Editing an antibody Fv against a YCII-related domain-containing protein

The target is a YCII-related domain-containing protein from Lactococcus lactis: MFLVEINIKETELNKLTETEATMMLEQHRKWFNNYAEKGTFLLVGPFKNSGMSGMIISKNDNIELLQAIISEDVYYPNLAEYSIREFSANIISDKLKNYKGE

The starting Fv, with VH and VL each numbered sequentially: VH: QVQLQESGPGLVKPSETLSLTCSVSGGSLKFYHNTWIRQPPGKGLEWVGYIFGSGYTKYNPSLKSRITISVAPSKNHFSLELTSMTAADTAVYYCAREQDFFFPSPFYWGQGTLVTVSS VL: DIVMTQSPVSLPVTPGEPASISCNSSQSLYDSDGFIYLDWYLQKPGQSPKLMIYLDPNHYFGVPDRFSGSGSGTDFTLKISRVEAEDVGVYYCMQLTHYPITFGPGTRVDIK

Co-folded model of the target and the binder:
């Protein structure tokens, strides 16, 4: 599996009009929702506390396919920073879905 | 923890301007919809408008000529001015903001402040 | 403006029994990003509204499991599987797909 962390650059967003910033956030939501519906993104959510950052748990495809998917995000490459870490999902709780929205 | 608190006069004369301030503690105004919502006594909720980010505003068309929403970033405050007040503007006024920047739903609410318009 | 309607206007309930509240919008609440921006708020007497249900194809947070939202583009339902005394108040649906943001007129839930 892959952990993707996304950190949107506030300094770059400050250069946009409100309309531009709103449209980009809608495109970003469309991007991650599309891949969540396909089952490619298994968990998506923002980090709590300050900042414009979040994380994605992606199914275990090859890293090159994941990089291509990331390149479709409207903030790529210059308006956000993306990190990818591969990990093994050794334990997955049957209760995970009970915490949606927490 | 993010907390919002409304402040301003509880009584306004007809035709005068209402001025309310929302103080935000434990959080930022930037890149959020800093929102005003009102509720006439015993009635439903009405969205007044918001100020987003560095100054973009959107107002309820039913009120838009009378509304000004502004931000004081150095104080972490945002404000509502509503001109030409009438009895129809008597309401509890709430300020509100979303929990995070991904979903725009109002989540943090002030306690509300009753504004009465009377002669 | 999107007109939101709710039924019933008043819902007397017996503790431990289920309750259901309907909300309808005059236009589809699907956004271009694929989410449905329809929320449910509970307002208890003398209090600010509290976000209860955040409806997007199964995305919720922060509420007891007895509350559930469902619906499609224009027709939405809030269900309470077993009503408790603390669930009393006025329930509002709210849409934010279209500006201006609009609320339903409210459904008052009271104990019989």
């Amino acid at each position: 599996m892959f952990l993707v962390e996304i950190n949107i650059k506030e300094t770059e967003l400050n250069k946009l009009t409100e309309t531009e910033a709103t449209m980009m956030l809608e495109q970003h939501r469309k991007w991650f929702n599309n891949y969540a519906e396909k089952g490619t993104f298994l968990l998506v959510g923002p980090f709590k506390n300050s900042g414009m950052s979040g994380m994605i748990i992606s199914k275990n495809d090859n890293i090159e396919l994941l990089q291509a998917i990331i390149s479709e995000d409207v903030y790529y490459p210059n308006l956000a920073e993306y990190s990818i870490r591969e990990f093994s999902a050794n334990i997955i709780s049957d209760k995970l879905k009970n915490y949606k929205g927490e | 923890q993010v907390q919002l608190q409304e402040s301003g006069p509880g009584l306004v004369k007809p035709s005068e301007t209402l001025s309310l301030t929302c103080s935000v503690s434990g959080g930022s105004l930037k890149f959020y919809h800093n929102t005003w919502i009102r509720q006439p006594p015993g009635k439903g909720l009405e969205w007044v408008g918001y100020i987003f980010g560095s100054g973009y505003t959107k107002y309820n068309p039913s009120l838009k000529s009378r509304i000004t929403i502004s931000v004081a970033p150095s104080k972490n405050h945002f404000s509502l001015e509503l001109t030409s007040m009438t009895a129809a503007d008597t309401a509890v006024y709430y300020c509100a903001r979303e929990q995070d920047f991904f979903f725009p739903s109002p989540f943090y609410w002030g306690q509300g402040t009753l504004v009465t318009v009377s002669s | 403006d999107i007109v939101m309607t709710q039924s019933p206007v008043s819902l007397p309930v017996t503790p431990g029994e289920p309750a259901s509240i309907s909300c309808n919008s005059s236009q589809s609440l699907y956004d271009s990003d694929g989410f449905i921006y329809l929320d449910w708020y509970l307002q208890k007497p003398g209090q600010s509204p509290k976000l209860m249900i955040y409806l997007d194809p199964n995305h919720y947070f922060g509420v007891p499991d007895r509350f559930s939202g469902s619906g499609s583009g224009t027709d939405f339902t809030l269900k309470i599987s077993r009503v408790e005394a603390e669930d009393v108040g006025v329930y509002y649906c709210m849409q934010l797909t279209h500006y201006p943001i609009t609320f339903g007129p409210g459904t008052r839930v009271d104990i019989k």

Nothing here is measured: all structures and effects on binding come from computational prediction.

1. Bearing F to A at VH position 101 and F to Y at VL position 61, the binder is predicted to bind less strongly than the starting design, which remains the baseline. VH F101 originally rests against target M52, while VL F61 only grazes target G101 and E102. The candidate cannot be placed confidently on the target. Losing the VH ring is a plausible cause, but this pair does not isolate it.

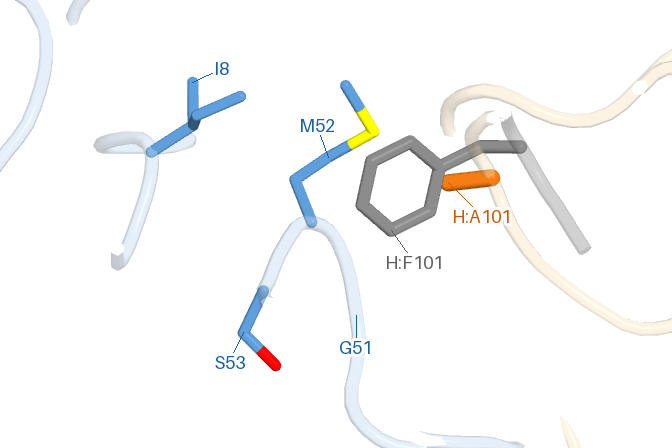
F to A at VH position 101 near target I8, G51, M52 and S53, with the old side chain gray, the new one orange and target residues blue. Here and below, any dashes link polar atoms that lie close in one sampled model; the text goes by what most predictions agree on, which may be fewer bonds.

2. D to Y at VL position 33 and Y to N at VL position 37 are evaluated together, and the predicted effect on binding is unfavorable. In the baseline, VL D33 forms a salt bridge with target R29, lies against R29 and K30, and has a backbone hydrogen bond with target N33. VL Y37 also hydrogen-bonds to target R29. No reliable pose emerges, perhaps because that arginine loses two polar partners at once. Neither edit is kept.

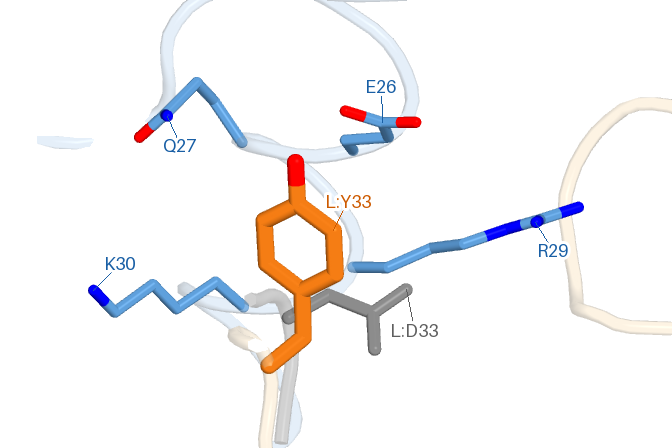
D to Y at VL position 33, with target E26, Q27, R29 and K30.

3. The candidate with D to E at VL position 33 and P to A at VL position 57 is expected to bind less tightly than the baseline, and is dropped. Glutamate keeps the charge that pairs with target R29 but adds a carbon, while VL P57 has no consistent contact to lose. Extra length or altered loop flexibility could be responsible, though the new pose is too uncertain to say.

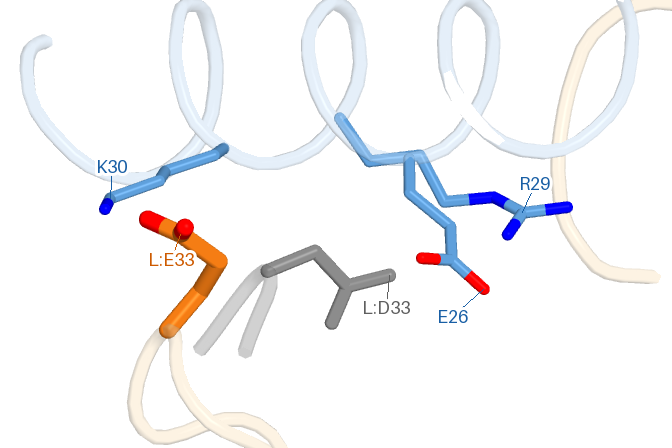
D to E at VL position 33, laid onto the earlier design's pose beside target E26, R29 and K30.

4. With Y to F at VL position 60 and F to Y at VL position 61, the binder has about the same predicted strength, so the baseline stays. VL position 60 gives up a faint contact with target E102, and VL position 61 goes from brushing that residue to packing against it. Moving the hydroxyl along by one position seems to gain little.

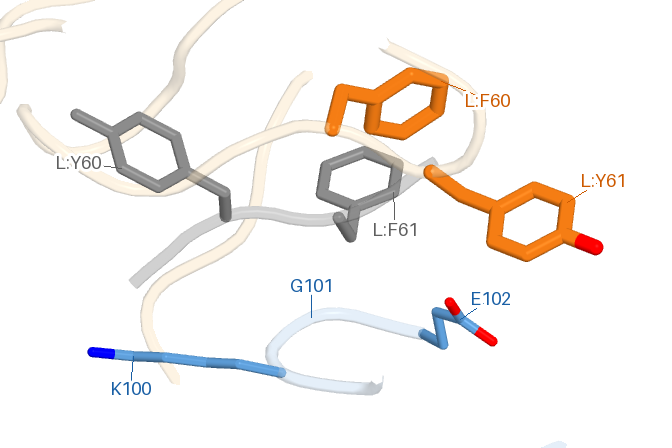
Y to F at VL position 60 and F to Y at VL position 61, with target K100, G101 and E102.

5. For P to G at VH position 104 with H to R at VL position 59, the computed effect on binding is strongly favorable, and both edits enter the baseline. VL H59 only skims target K100 and G101. The longer, positively charged arginine hydrogen-bonds to the backbone of target N98 and forms a salt bridge with target E102. VH position 104 hardly meets target R29 either way, but VH F101 gains packing against target L25, so glycine may let the loop settle. Either edit, or both, could supply the gain.

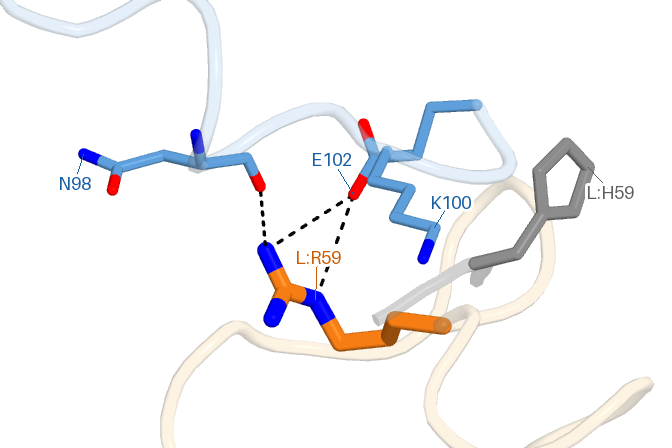
H to R at VL position 59, with the old binder laid onto the new pose beside target N98, K100 and E102.

6. The candidate with K to N at VH position 30 and R to N at VL position 59 is predicted to bind less tightly, and is set aside. VH position 30 trades a marginal contact with target N14 for a hydrogen bond to target E10. The shorter, neutral VL N59 loses both of the arginine's bonds and just grazes target K100, and VH F103 comes away from target P46. These losses probably outweigh the new bond and some added packing of VH F31 on target E10.

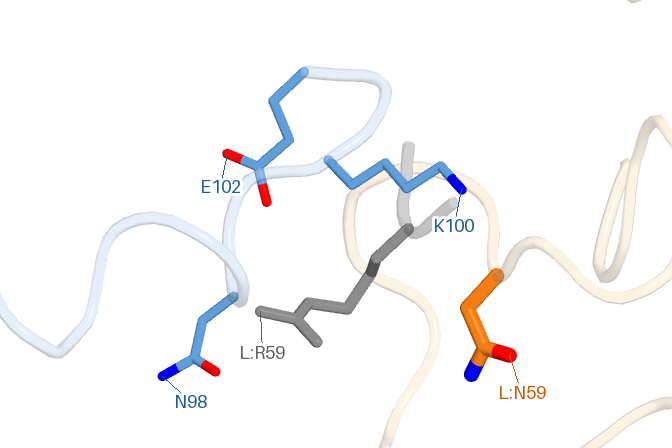
R to N at VL position 59, with target N98, K100 and E102.

7. Bearing F to Y at VH position 52, the binder is modelled as binding more strongly, and becomes the baseline. Both rings lie against target E18. Elsewhere, VH F31 gains packing on target E10 and VL N58 gains a hydrogen bond to target K100. A more polar ring may suit a glutamate neighbor, but the hydroxyl shows no bond of its own, so the benefit could be indirect.

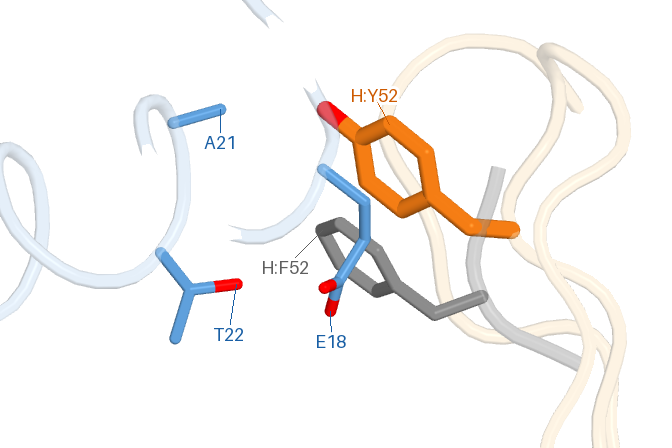
F to Y at VH position 52, with target E18, A21 and T22.

8. Y to L at VH position 52 and G to L at VH position 104 are assessed together, and the binding prediction is strongly unfavorable. VH L52 still meets target E18, and VH L104 packs against target R29 and F32, where glycine made almost no contact. VH K30 loses a hydrogen bond to target N14. Bulk at VH 104 may displace the loop, or VH 52 may need a flat ring. Both edits are discarded.

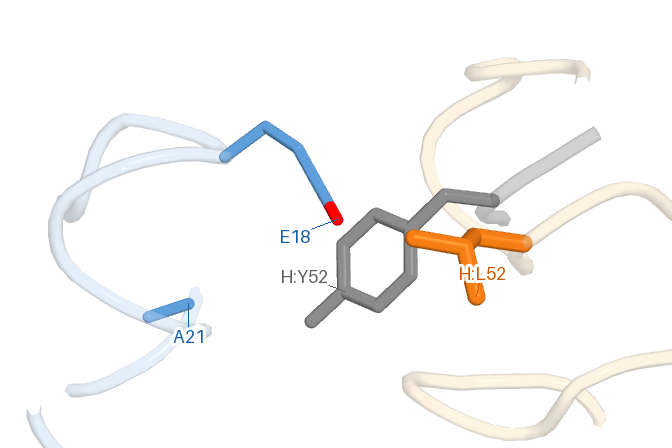
Y to L at VH position 52, with target E18 and A21.

9. The candidate with S to K at VH position 54 and D to S at VL position 33 is expected to bind more tightly, and both edits carry forward. VH position 54 has no stable contact before or after. VL S33 gives up the salt bridge to target R29, keeps the contacts with target R29, K30 and N33, and hydrogen-bonds to the backbone of target E26. VL D31 also no longer sits close to that like-charged glutamate. Reduced repulsion may repay the lost salt bridge, although the lysine's share is unknown.

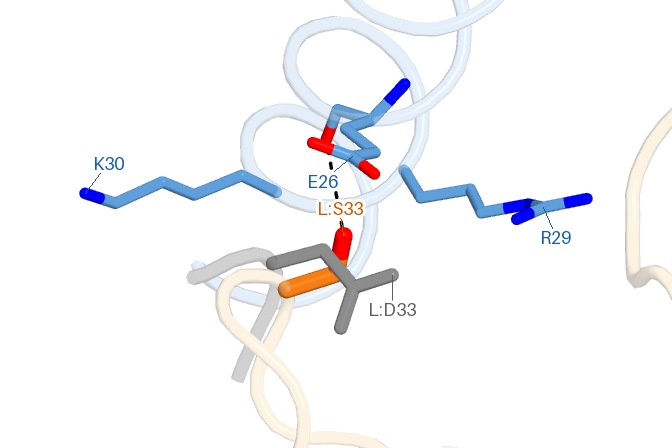
D to S at VL position 33, with target E26, R29 and K30.

10. With G to S at VH position 55, predicted binding strength is essentially unchanged, and the baseline keeps glycine. Serine brushes target E18, where glycine has no regular contact. VH K54 adds a backbone hydrogen bond with target E18, VL N58 packs against target K100, and VL R59 regains a salt bridge to target E102 that had lapsed. The contacts do not explain why these additions bring no benefit.

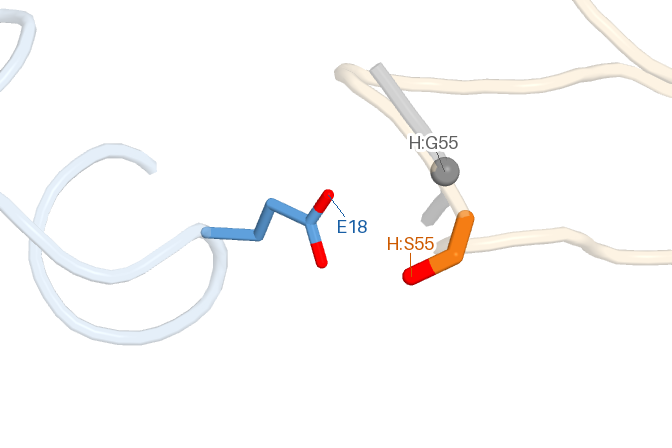
G to S at VH position 55, with target E18.

11. For G to T at VL position 34 with Y to D at VL position 54, the modelled effect on binding is strongly unfavorable, and neither is kept. VL Y54, a framework residue, lies against target G101 and hydrogen-bonds to its backbone, and the short aspartate does neither. VL position 34 shifts its faint contact from target N33 to E26. VL S33 loses its bond to target E26 and its packing on R29, and VH F101 leaves target Y75, although VL F61 gains target E102. Such scattered changes suggest that the whole interface shifts.

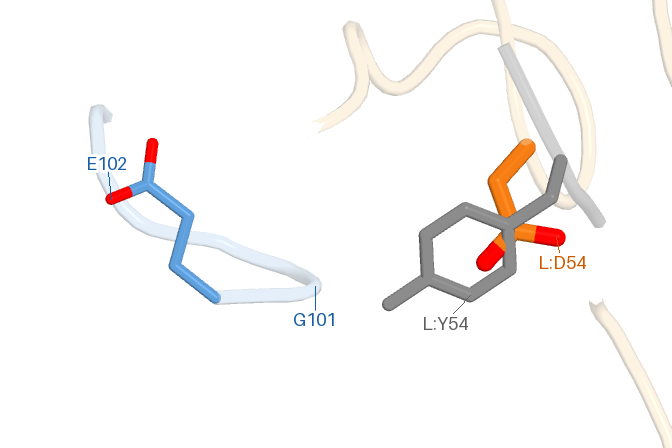
Y to D at VL position 54, with target G101 and E102.

12. The candidate with P to S at VL position 57 is predicted to bind more tightly, and becomes the baseline. Proline only just reaches target K100, whereas serine hydrogen-bonds to it. A small hydroxyl side chain is a natural partner for lysine, and that bond is the likeliest explanation for this single edit.

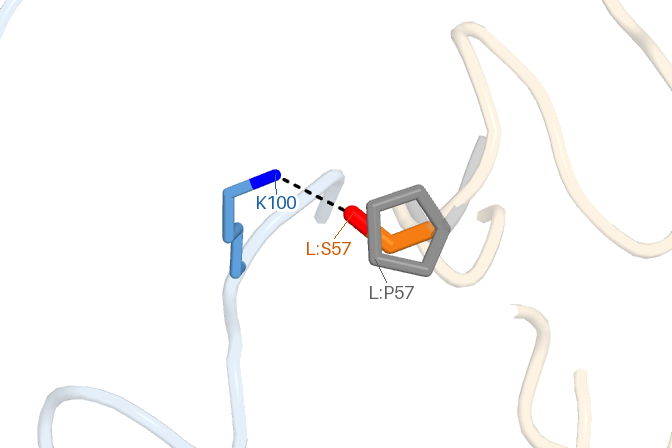
P to S at VL position 57, with target K100.

13. Bearing F to Y at VH position 31 and Y to W at VH position 56, the binder is expected to bind less strongly, so the baseline holds. VH F31 nestles among target E10, L13, N14 and M52. Tyrosine keeps the packing on target L13 and M52 and adds hydrogen bonds to target N14 and the L13 and N14 backbone. VH W56 stays against target E18 and adds a backbone hydrogen bond. The contacts alone do not explain the decline, though burying a hydroxyl can cost more than its bonds return.

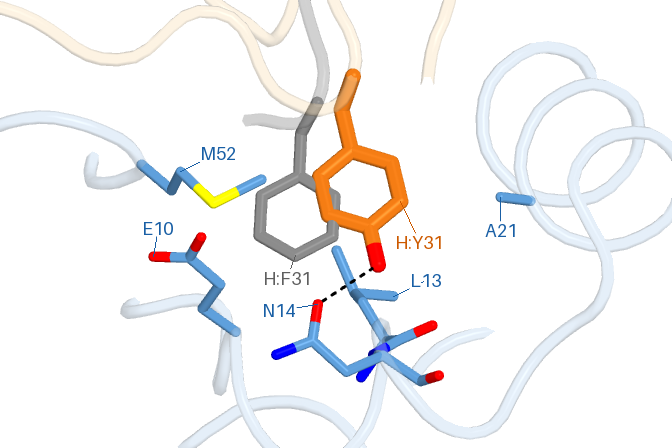
F to Y at VH position 31, with target E10, L13, N14, A21 and M52.

14. F to G at VH position 102 and Y to D at VL position 37 are evaluated together, and the predicted effect on binding is strongly unfavorable. VH F102 normally sits against target I8, H28, M52 and S53, with a backbone hydrogen bond to target R29, which VL Y37 also bonds. The candidate has no dependable pose and is dropped. Removing both rings probably strips out important support, but their shares cannot be separated.

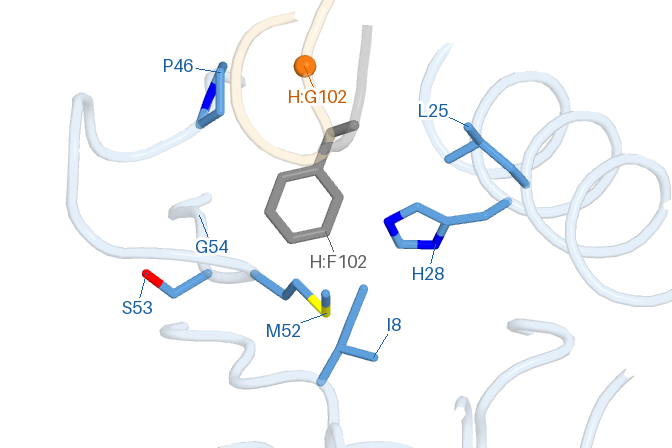
F to G at VH position 102, with target I8, L25, H28, P46, M52, S53 and G54.

15. The candidate with F to Q at VH position 103 is computed to bind less tightly, and is not kept. Phenylalanine covers target F32, G45 and P46, while glutamine only skims target R29 and F32. This largely nonpolar patch appears to prefer a broad ring to a flexible amide.

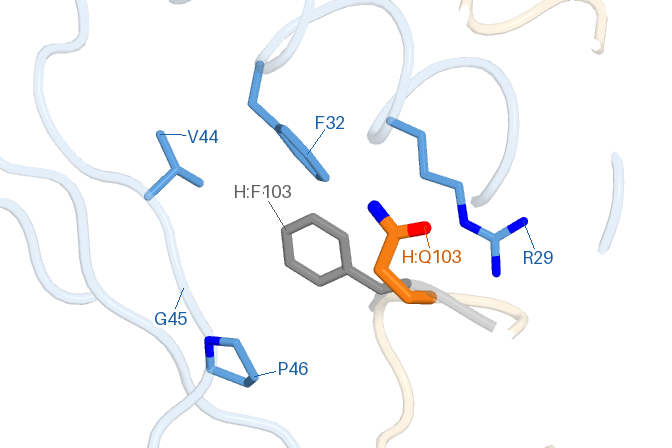
F to Q at VH position 103, with target R29, F32, V44, G45 and P46.

16. With F to I at VH position 31 and S to W at VL position 33, the binder is predicted to bind far less strongly, and both edits are rejected. VH I31 retains target E10, L13 and M52 but loses N14. VL W33 keeps only the packing on target K30, with neither of serine's hydrogen bonds. VH Y52 gains target A21, but VL S57 and R59 lose their bonds to target K100. Tryptophan may be too large here, though isoleucine could also contribute.

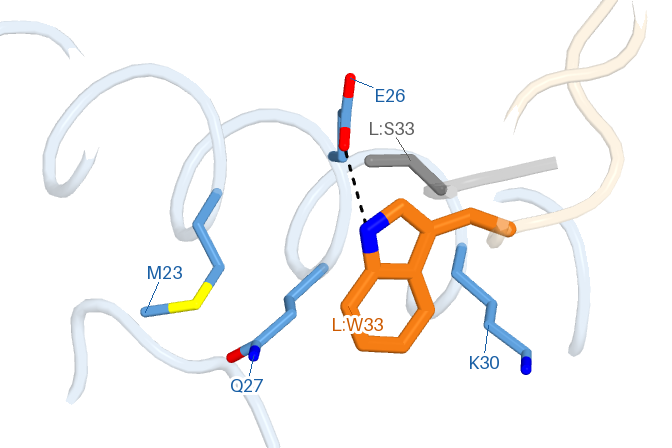
S to W at VL position 33, with the old binder laid onto the new pose beside target M23, E26, Q27 and K30.

The best design overall is candidate 12, predicted to bind far more strongly than the start and modelled with a confident interface. Its new residues are VH Y52, K54 and G104, and VL S33, S57 and R59.

Final sequences: VH: QVQLQESGPGLVKPSETLSLTCSVSGGSLKFYHNTWIRQPPGKGLEWVGYIYGKGYTKYNPSLKSRITISVAPSKNHFSLELTSMTAADTAVYYCAREQDFFFGSPFYWGQGTLVTVSS VL: DIVMTQSPVSLPVTPGEPASISCNSSQSLYDSSGFIYLDWYLQKPGQSPKLMIYLDSNRYFGVPDRFSGSGSGTDFTLKISRVEAEDVGVYYCMQLTHYPITFGPGTRVDIK

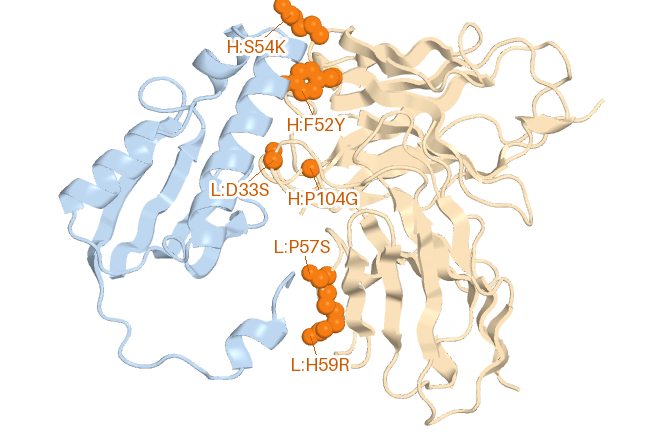
The final complex, with the target pale blue, the binder pale orange and side chains that differ from the start as orange spheres.

On VH, the predictions favor an aromatic core. F101 and F102 cover the target surface around I8 and M52, F103 covers target F32, G45 and P46, and F31 lies by target L13 and M52. Of these four, only F103 is tested alone. Tyrosine is favored at VH 52 beside target E18, and glycine appears to suit VH 104.

On VL, they favor well-placed polar groups: a small serine at 33 and tyrosine at 37 around target R29, and Y54, S57 and R59 along the target's tail from N98 to G101. They argue against shrinking the contacting aromatics, adding bulk at VL 33 or VH 104, and putting aspartate at VL 37 or 54, though most of that evidence comes from paired edits. Extra hydrogen bonds alone do not ensure better predicted binding, so the safer course is to add them where the aromatic packing stays intact.